Scientist: The target is a DUF2480 family protein from Bacteroidota, possibly just one domain of it.

Target sequence: MEDIVNRVAESGIITIDLEKFYPSQEIAVLDLKDLLFMEMLLKEKEFREKLETIDWSTYNGKIVAVYCSTDAIIPMWAFMLLSSKLSGFAADIYFGNKSIAIEKAIEKNMLSINVHDYKDKRVVVKGCGDVEIPPAAFLMISNKLIPVVKSLMYGEPCSTVPVYKQKK

Starting minibinder, 70 residues long: GLSEKERAKKRINEFFGGGYEETYRMVKGNIKRREAKLAKLEPDDPEAIKLRKELAILYEFERNLEIILN

This is the structural model for those sequences.
């Protein structure tokens, strides 16, 4: 009965609260710096040995942000090996810092939006609240909805900003 | 003994495990980025000193990769 949009109360206006797409999982950071020779280079044998000493179960249910805080040369297979170790524990794995991982998680969760539910509706996008919603989410929702909506607005409870209106 | 090309391969393989054309592109990009940063720094800046040490290692890899790929 309940979904992102309350269809029973609908009067042609739908509010989308982007905070609903914020990830509920804990975000863990895995910085490759600690696995590198001279914080710069990957030595394959040492890298593989270090990976075998890590308790990967500590990542269970978490979104994992994998990045390197140093300007290092990391062969692409190393990322595949890391992913193989996290598989079965991590809820998701993203390349980047914590902020980037949150952004990507929001975008992934926004894939659940069925744009057909908004056909010919007047839509207000809300993102202000307890968590910071990145600009990327506002770009994504707008790009998804403009082809189908009657109008698109950005809103707070006391004010809205017009963004798009379908031409007659 | 090992030929010049075989010694270059052994050196690169220690760190990168092969894929010499891809490695060469990565090494060249890493050199360019560091040189650009270095050009903006005073010679005695601690970051400049660090970058020169890193560049010395990258130039060694570049030379070895050129031997391998030529």
């Amino acid at each position: 009965m309940e979904d992102i949009v309350n269809r029973v109360a609908e009067s042609g206006i739908i509010t989308i609260d982007l905070e609903k797409f914020y990830p509920s999982q804990e975000i863990a950071v895995l910085d490759l710096k600690d696995l590198l020779f001279m914080e710069m280079l990957l030595k394959e044998k040492e890298f593989r040995e270090k990976l075998e000493t890590i308790d990967w179960s500590t990542y269970n249910g978490k979104i994992v942000a994998v990045y390197c805080s140093t300007d290092a040369i990391i062969p692409m297979w190393a990322f595949m090996l890391l992913s193989s170790k996290l598989s079965g524990f991590a809820a998701d794995i993203y390349f980047g810092n914590k902020s980037i991982a949150i952004e990507k998680a929001i975008e992934k969760n926004m894939l659940s939006i069925n744009v057909h539910d908004y056909k010919d509706k007047r839509v207000v996008v809300k993102g202000c609240g307890d968590v910071e919603i990145p600009p990327a989410a506002f770009l994504m929702i707008s790009n998804k909805l403009i082809p189908v909506v009657k109008s698109l607005m950005y809103g707070e409870p006391c004010s809205t900003v017009p963004v798009y209106k379908q031409k007659k | 003994g090992l030929s010049e090309k075989e010694r270059a391969k052994k050196r690169i393989n220690e760190f990168f495990g092969g894929g010499y054309e891809e490695t060469y592109r990565m090494v060249k990009g890493n050199i360019k980025r560091r040189e650009a940063k270095l050009a903006k720094l005073e010679p005695d800046d601690p970051e400049a000193i660090k970058l020169r040490k890193e560049l010395a290692i990258l130039y060694e890899f570049e030379r070895n990769l050129e031997i391998i790929l030529n």

What does the site look like?

Colleague: It is mostly loops. One target stretch offers hydrophobic F37, M38, M40, L41 and L42, followed by K43 and helical E44. The other runs from acidic D71 through A72, I73, I74 and P75 to helical M76 and W77. All the structures and binding outcomes we discuss are computed, with nothing measured.

Scientist: Our baseline is the best design so far, initially the starting one. What is your best estimate: does E22D/K37R strengthen, weaken or preserve binding?

Colleague: It roughly preserves it, by this prediction, so the baseline stays. On binder helix 2, arginine keeps the salt bridge that K37 makes with target D71, suggesting that either positive side chain serves. Shortening E22 gives up only a glancing contact with target M76.

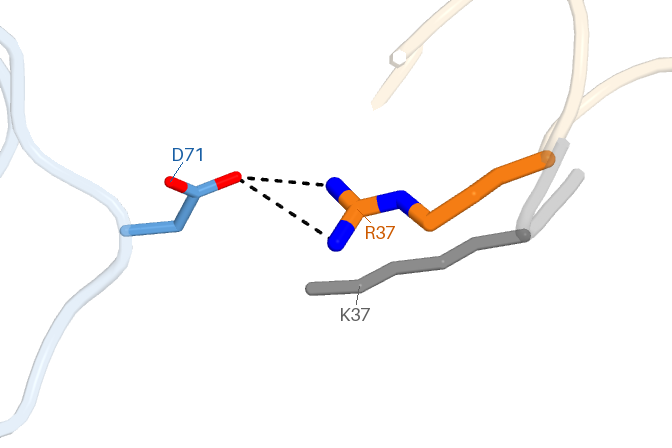
K37R beside target D71, with the old side chain in gray, the new one in orange and the target in blue. In every panel, a dashed line is a polar contact in that particular model; a bond that most other predictions lack is treated as absent in the text.

Scientist: Does E14H/F15M bring about stronger binding than the baseline's?

Colleague: No, predicted binding weakens. On binder helix 1, E14 forms a salt bridge with target K43, while F15 lies against target F37, L41 and K43. The candidate cannot be placed reliably, so the cost could come from losing the charge, the phenyl ring or both.

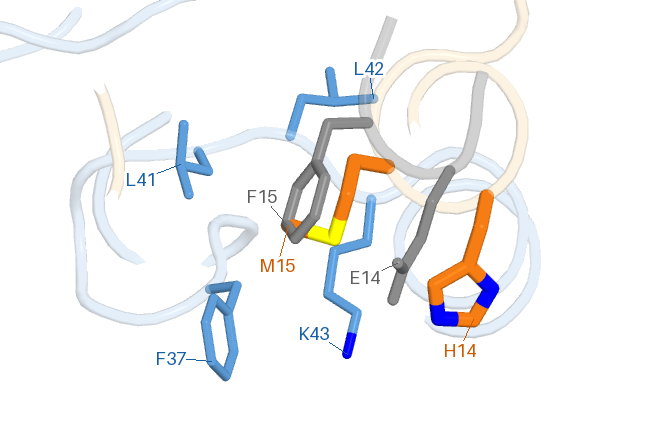
E14H and F15M with target F37, L41, L42 and K43.

Scientist: Characterise the binding outcome of F15R/F61Y.

Colleague: Impaired binding is predicted. Both phenylalanines, on binder helices 1 and 3, rest against target L41. A charge and a hydroxyl may suit that greasy neighbour poorly, though the candidate's position is too uncertain to tell.

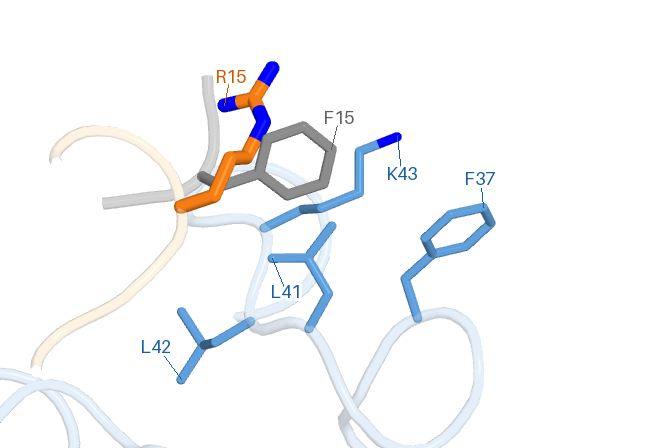
F15R with target F37, L41, L42 and K43.

Scientist: Does R34Y/K37Y represent an improvement in binding?

Colleague: No, a large predicted regression. Binder R34 and K37 both form salt bridges with target D71, and R34 also hydrogen-bonds to its backbone. No dependable arrangement emerges for the candidate, but neutral tyrosines cannot replace that charge pairing, which is a likely cause.

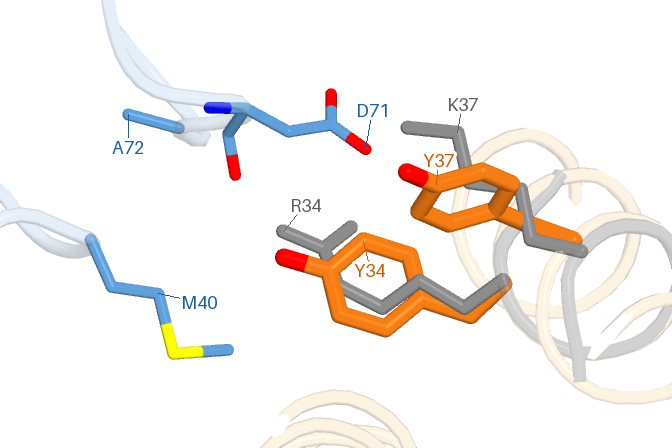
R34Y/K37Y laid onto the earlier design's pose, with target M40, D71 and A72.

Scientist: Were the binder to carry F15V/E22F, how would it fare?

Colleague: Likely worse than the baseline, the prediction says, and where it would sit is unclear. Valine probably lacks the reach of F15 across target F37, L41 and K43. Putting a ring at binder position 22, near target M76, does not rescue the pair and may carry its own cost.

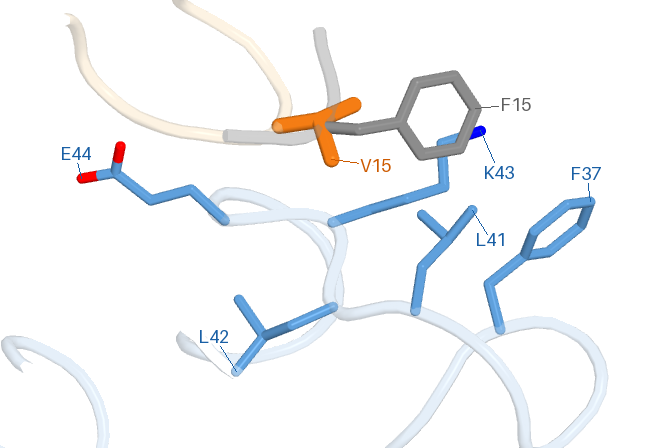
F15V with target F37, L41, L42, K43 and E44.

Scientist: Would you estimate that M26Q/I57V strengthens, weakens or preserves binding?

Colleague: Strengthens, by the computed estimate, and this becomes the baseline. On binder helix 2, M26 lies against target I73 and P75. Glutamine keeps the I73 contact and hydrogen-bonds to the backbone of target I74, a plausible benefit of placing an amide beside an exposed loop. On helix 3, the shorter V57 leaves target M38 and only grazes L41.

Elsewhere, binder F15 gains a backbone-to-backbone hydrogen bond with target E44, and binder F16 reaches target L41 and P75. Binder K37 loses its bridge to target D71, and binder L58 leaves target I73. Neither mutation can take sole credit.

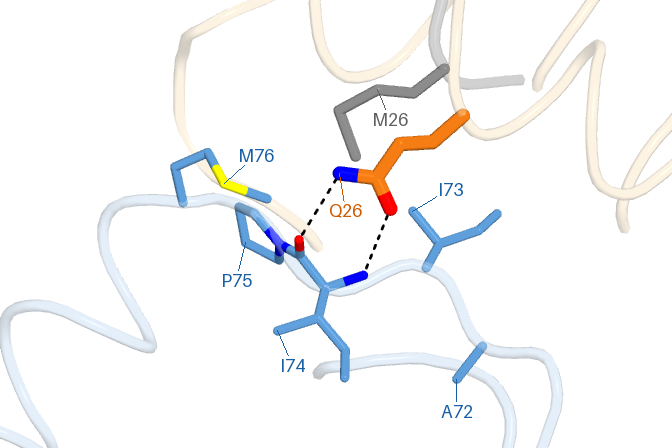
M26Q with target A72, I73, I74, P75 and M76.

Scientist: Does F15Y/E22V give stronger binding than this baseline?

Colleague: No, modelled binding weakens sharply. Tyrosine keeps target L41 and K43 but loses F37, L42 and the backbone bond to E44, so its hydroxyl may fit poorly. In this baseline, binder E22 rests on target M76 and hydrogen-bonds to its backbone; valine does neither. Binder Q26 also loses its bond to target I74.

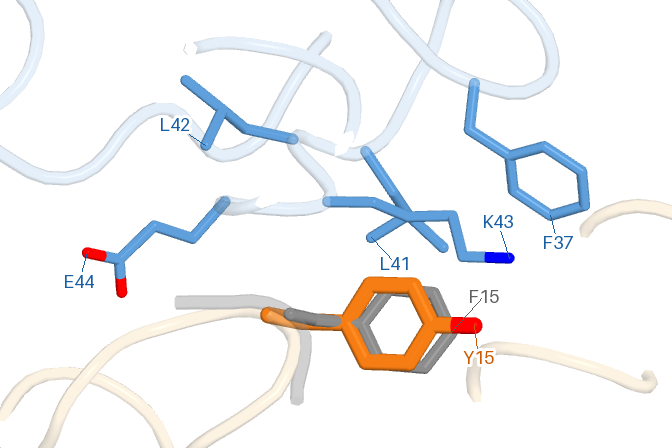
F15Y with target F37, L41, L42, K43 and E44.

Scientist: How would you characterise the outcome of R33K/R34N?

Colleague: Severely impaired binding, as predicted. Both helix 2 arginines pair with target D71. Lysine keeps a positive charge, whereas asparagine is neutral and much shorter. I suspect the hold on D71 suffers, but there is no reliable placement to confirm it.

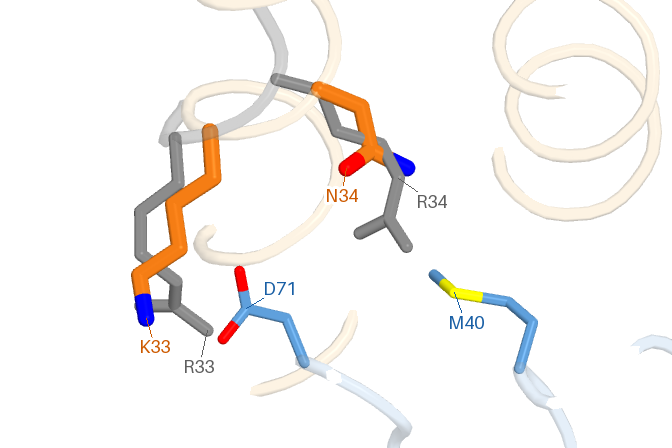
R33K and R34N with target M40 and D71.

Scientist: Is E14Q/Q26L an improvement?

Colleague: No, a large regression in predicted binding. Binder position 14 only brushes the target before and after. Leucine at 26 still meets target I73, but its side chain cannot hydrogen-bond to I74. Binder F15 loses its bond to target E44, and binder F16 leaves target L41 and P75. This suggests that hydrophobic contact alone is insufficient at 26, although E14Q may contribute.

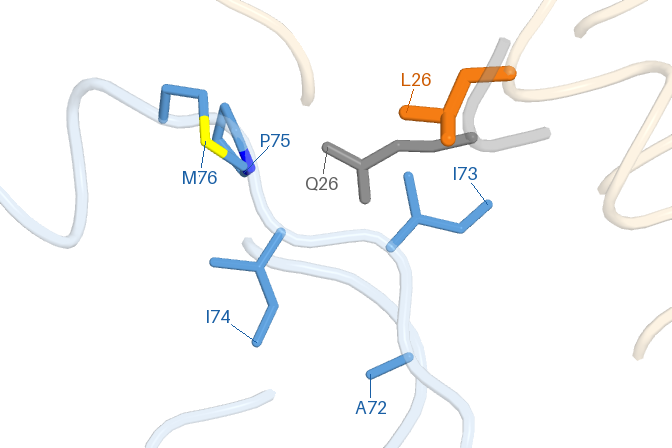
Q26L with target A72, I73, I74, P75 and M76.

Scientist: How would a binder carrying N30S/V57I fare?

Colleague: It is predicted to fare better, and both mutations enter the baseline. On helix 2, N30 simply leans on target D71, whereas the smaller serine hydrogen-bonds to it. Restoring isoleucine at 57 recovers contact with target M38, probably through its extra reach. Binder R34 also settles against target D71, and binder L58 regains target I73. Either mutation could drive the gain.

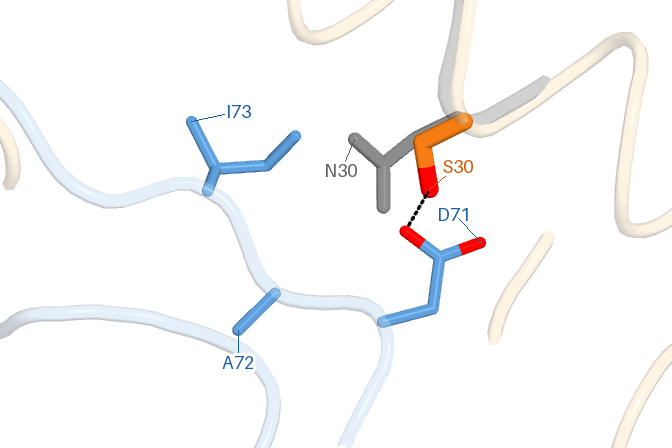
N30S with target D71, A72 and I73.

Scientist: What is your estimate for F15D/E22Y: stronger, weaker or preserved binding?

Colleague: Weaker, by this prediction. Aspartate at 15 retains target K43 but loses L41 and the backbone bond to E44, as might be expected of a small charged group on a hydrophobic patch. Tyrosine at 22 touches target M76 without the glutamate's hydrogen bond. Binder Q26 also lets go of target I73 and I74.

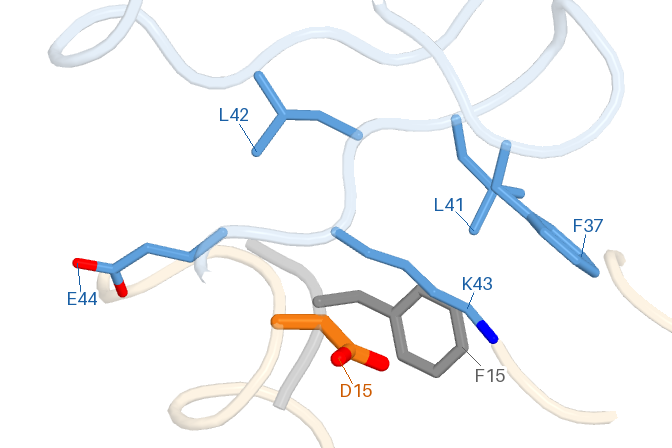
F15D with target F37, L41, L42, K43 and E44.

Scientist: Does E22M/S30Y produce stronger binding?

Colleague: No, computed binding is far weaker. Methionine at 22 loses target M76. Tyrosine at 30 spreads over target D71, A72 and I73 and bonds to the A72 backbone, but the binder shifts. Its F15 loses the bond to target E44, and its F16 loses target P75 and a backbone hydrogen bond to W77. The bulky ring may gain local contacts at the expense of the overall fit.

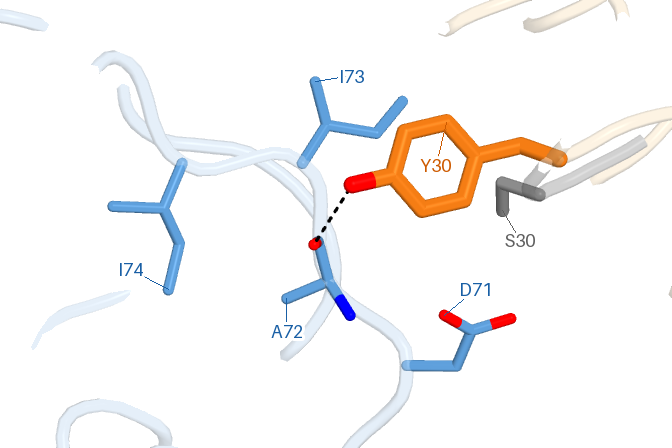
S30Y with target D71, A72, I73 and I74.

Scientist: Characterise the outcome of Q26R/I57V.

Colleague: Predicted binding is greatly impaired. The local contacts don't explain it: arginine keeps target I73 and the I74 backbone bond, and valine still meets target M38. The losses lie on binder helix 1, where F15 and F16 give up their links to target E44, P75 and W77.

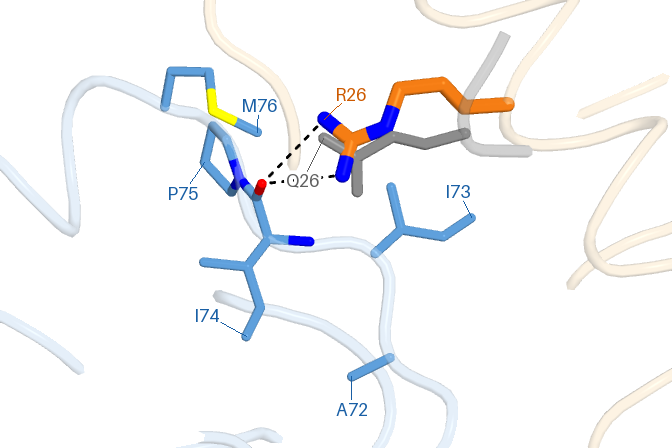
Q26R with target A72, I73, I74, P75 and M76.

Scientist: Does the T23N/S30N candidate improve binding?

Colleague: No, it is a predicted regression. On helix 2, T23 grazes target I73, while asparagine there finds no lasting contact. Position 30 trades its hydrogen bond to target D71 for contact with I73, and binder R34 no longer nestles against D71. These small losses may add up.

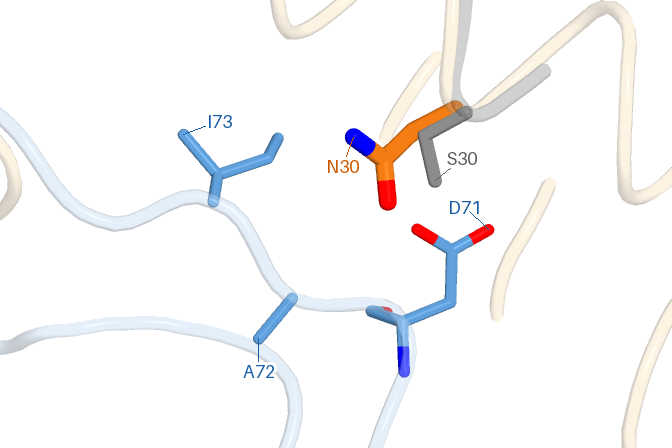
S30N with target D71, A72 and I73.

Scientist: Were it to carry S30N/N64H, how would it compare?

Colleague: Likely on par in predicted binding, so the baseline stays. Binder position 64, on helix 3, has no stable target contact either way. Asparagine at 30 again loses the hydrogen bond to target D71. That suggests the serine's bond is a modest advantage at most, and that T23N may matter in the previous candidate.

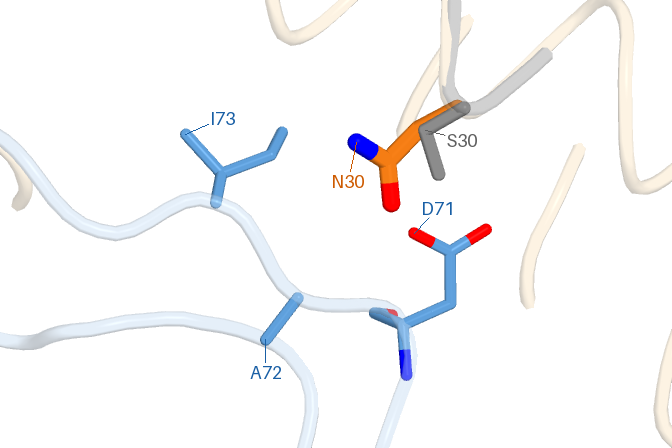
S30N beside target D71, A72 and I73.

Scientist: Do you expect F15Q/E22M to strengthen, weaken or preserve binding?

Colleague: I expect it to weaken binding greatly. Glutamine at 15 only skims target L42, K43 and W77, losing the L41 contact and E44 bond, while methionine at 22 leaves target M76. Hydrogen bonds from binder F16, Q26 and S30 vanish too, suggesting that the mutated positions help seat the wider interface.

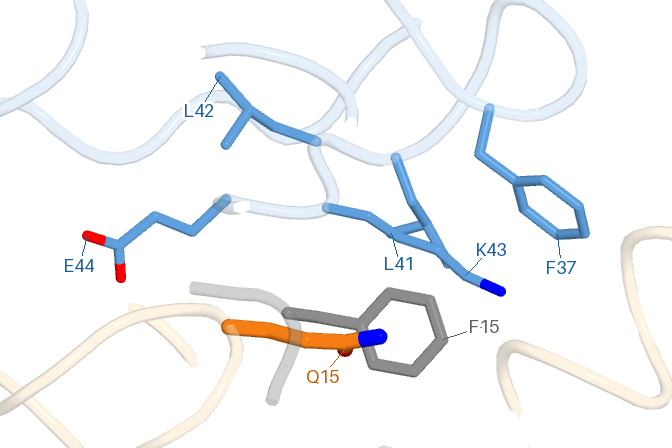
F15Q with target F37, L41, L42, K43 and E44.

Scientist: Does G19V/F61L bring about stronger binding?

Colleague: Yes, stronger binding is predicted, and this becomes the baseline. G19, in the binder loop between helices 1 and 2, has no lasting target contact, whereas valine supplies a hydrophobic side chain against target P75. Leucine at 61 keeps the contact with target L41, so a ring seems unnecessary there. Binder T23 now rests on target I73 and P75, and binder E14 on target K43. The added coverage of P75 is an appealing explanation, but neither mutation appears alone.

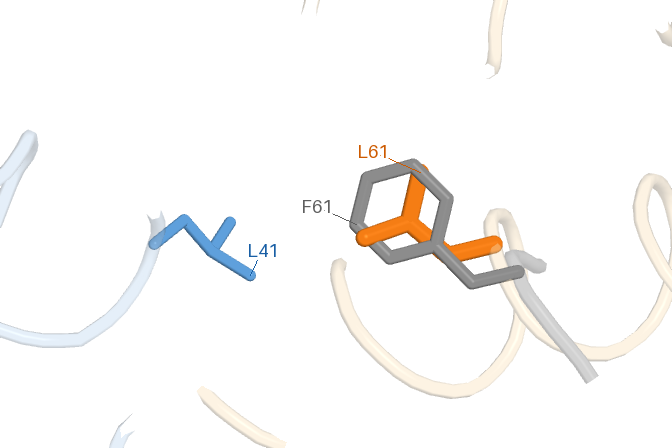
F61L with target L41.

Scientist: Does V19D/R34N represent an improvement?

Colleague: No, a large computed regression, with no trustworthy placement. Aspartate puts a charge where V19 meets target P75, and asparagine removes the long, positive side chain that engages both the carboxylate and backbone of target D71. Either could be costly.

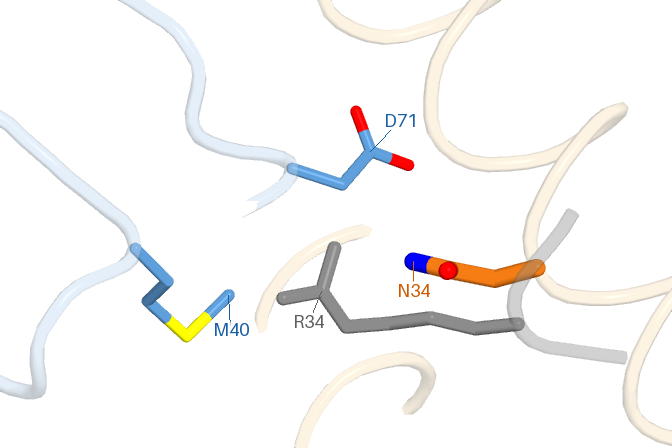
R34N with target M40 and D71.

Scientist: How would the current baseline fare with F15Y/E22V?

Colleague: Likely far worse, as predicted for this pair earlier. Tyrosine loses target L42 and the backbone bond to E44, and valine loses target M76. Binder V19 also leaves target P75, and binder T23 leaves target I73. The intervening gains apparently do not make this pair tolerable.

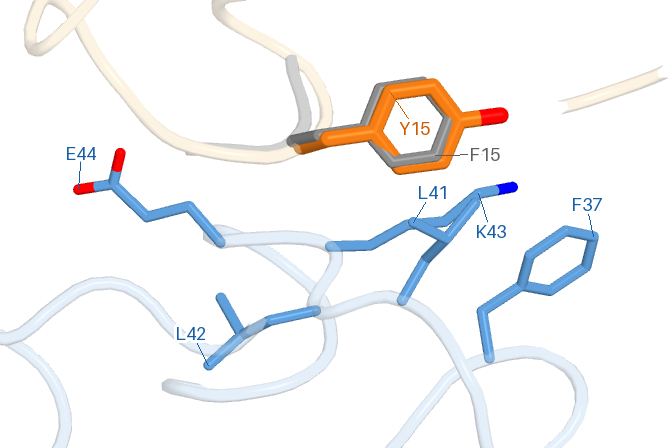
F15Y beside target F37, L41, L42, K43 and E44.

Scientist: Which design ranks best overall?

Colleague: The one carrying G19V/M26Q/N30S/F61L relative to the start, with position 57 back at isoleucine. Its predicted binding is far better than the starting design's, and its interface is modelled with confidence.

Its sequence is: GLSEKERAKKRINEFFGGVYEETYRQVKGSIKRREAKLAKLEPDDPEAIKLRKELAILYELERNLEIILN

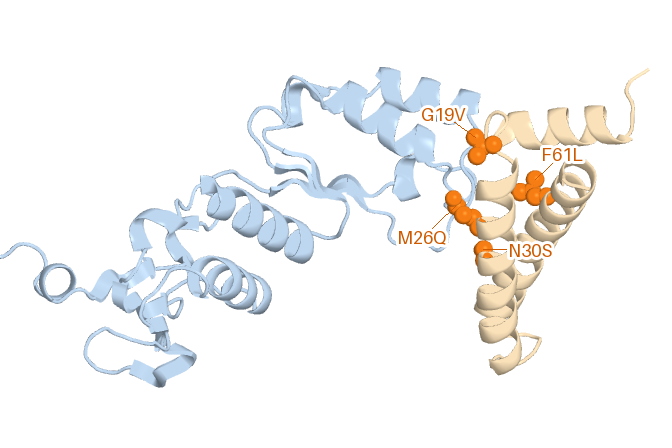
The whole final complex, with the target in pale blue, the binder in pale orange and side chains that differ from the start as orange spheres.

Scientist: So what does this target want from a binder?

Colleague: The predictions favor hydrophobic coverage of both target stretches. On the binder, that means phenylalanine at 15 against target L41 to K43, F16 spanning target L41, I73 and P75, and compact V19 and T23 at target P75. Aliphatic I57, L58 and L61 on binder helix 3 cover target M38, M40 and L41.

They also favor well-placed polar groups: binder E22 and Q26 bonding to the backbones of target M76 and I74, binder R33 and R34 pairing with target D71, and binder E14 beside target K43. Position 30 appears to suit a small polar residue, with serine in the best design and asparagine tolerated in one candidate.

They disfavor replacing F15, even with tyrosine, removing the charge at 34, putting leucine or arginine at 26, or adding a bulky ring at 30. Since the mutations all come in pairs, each of these single-position preferences remains an inference.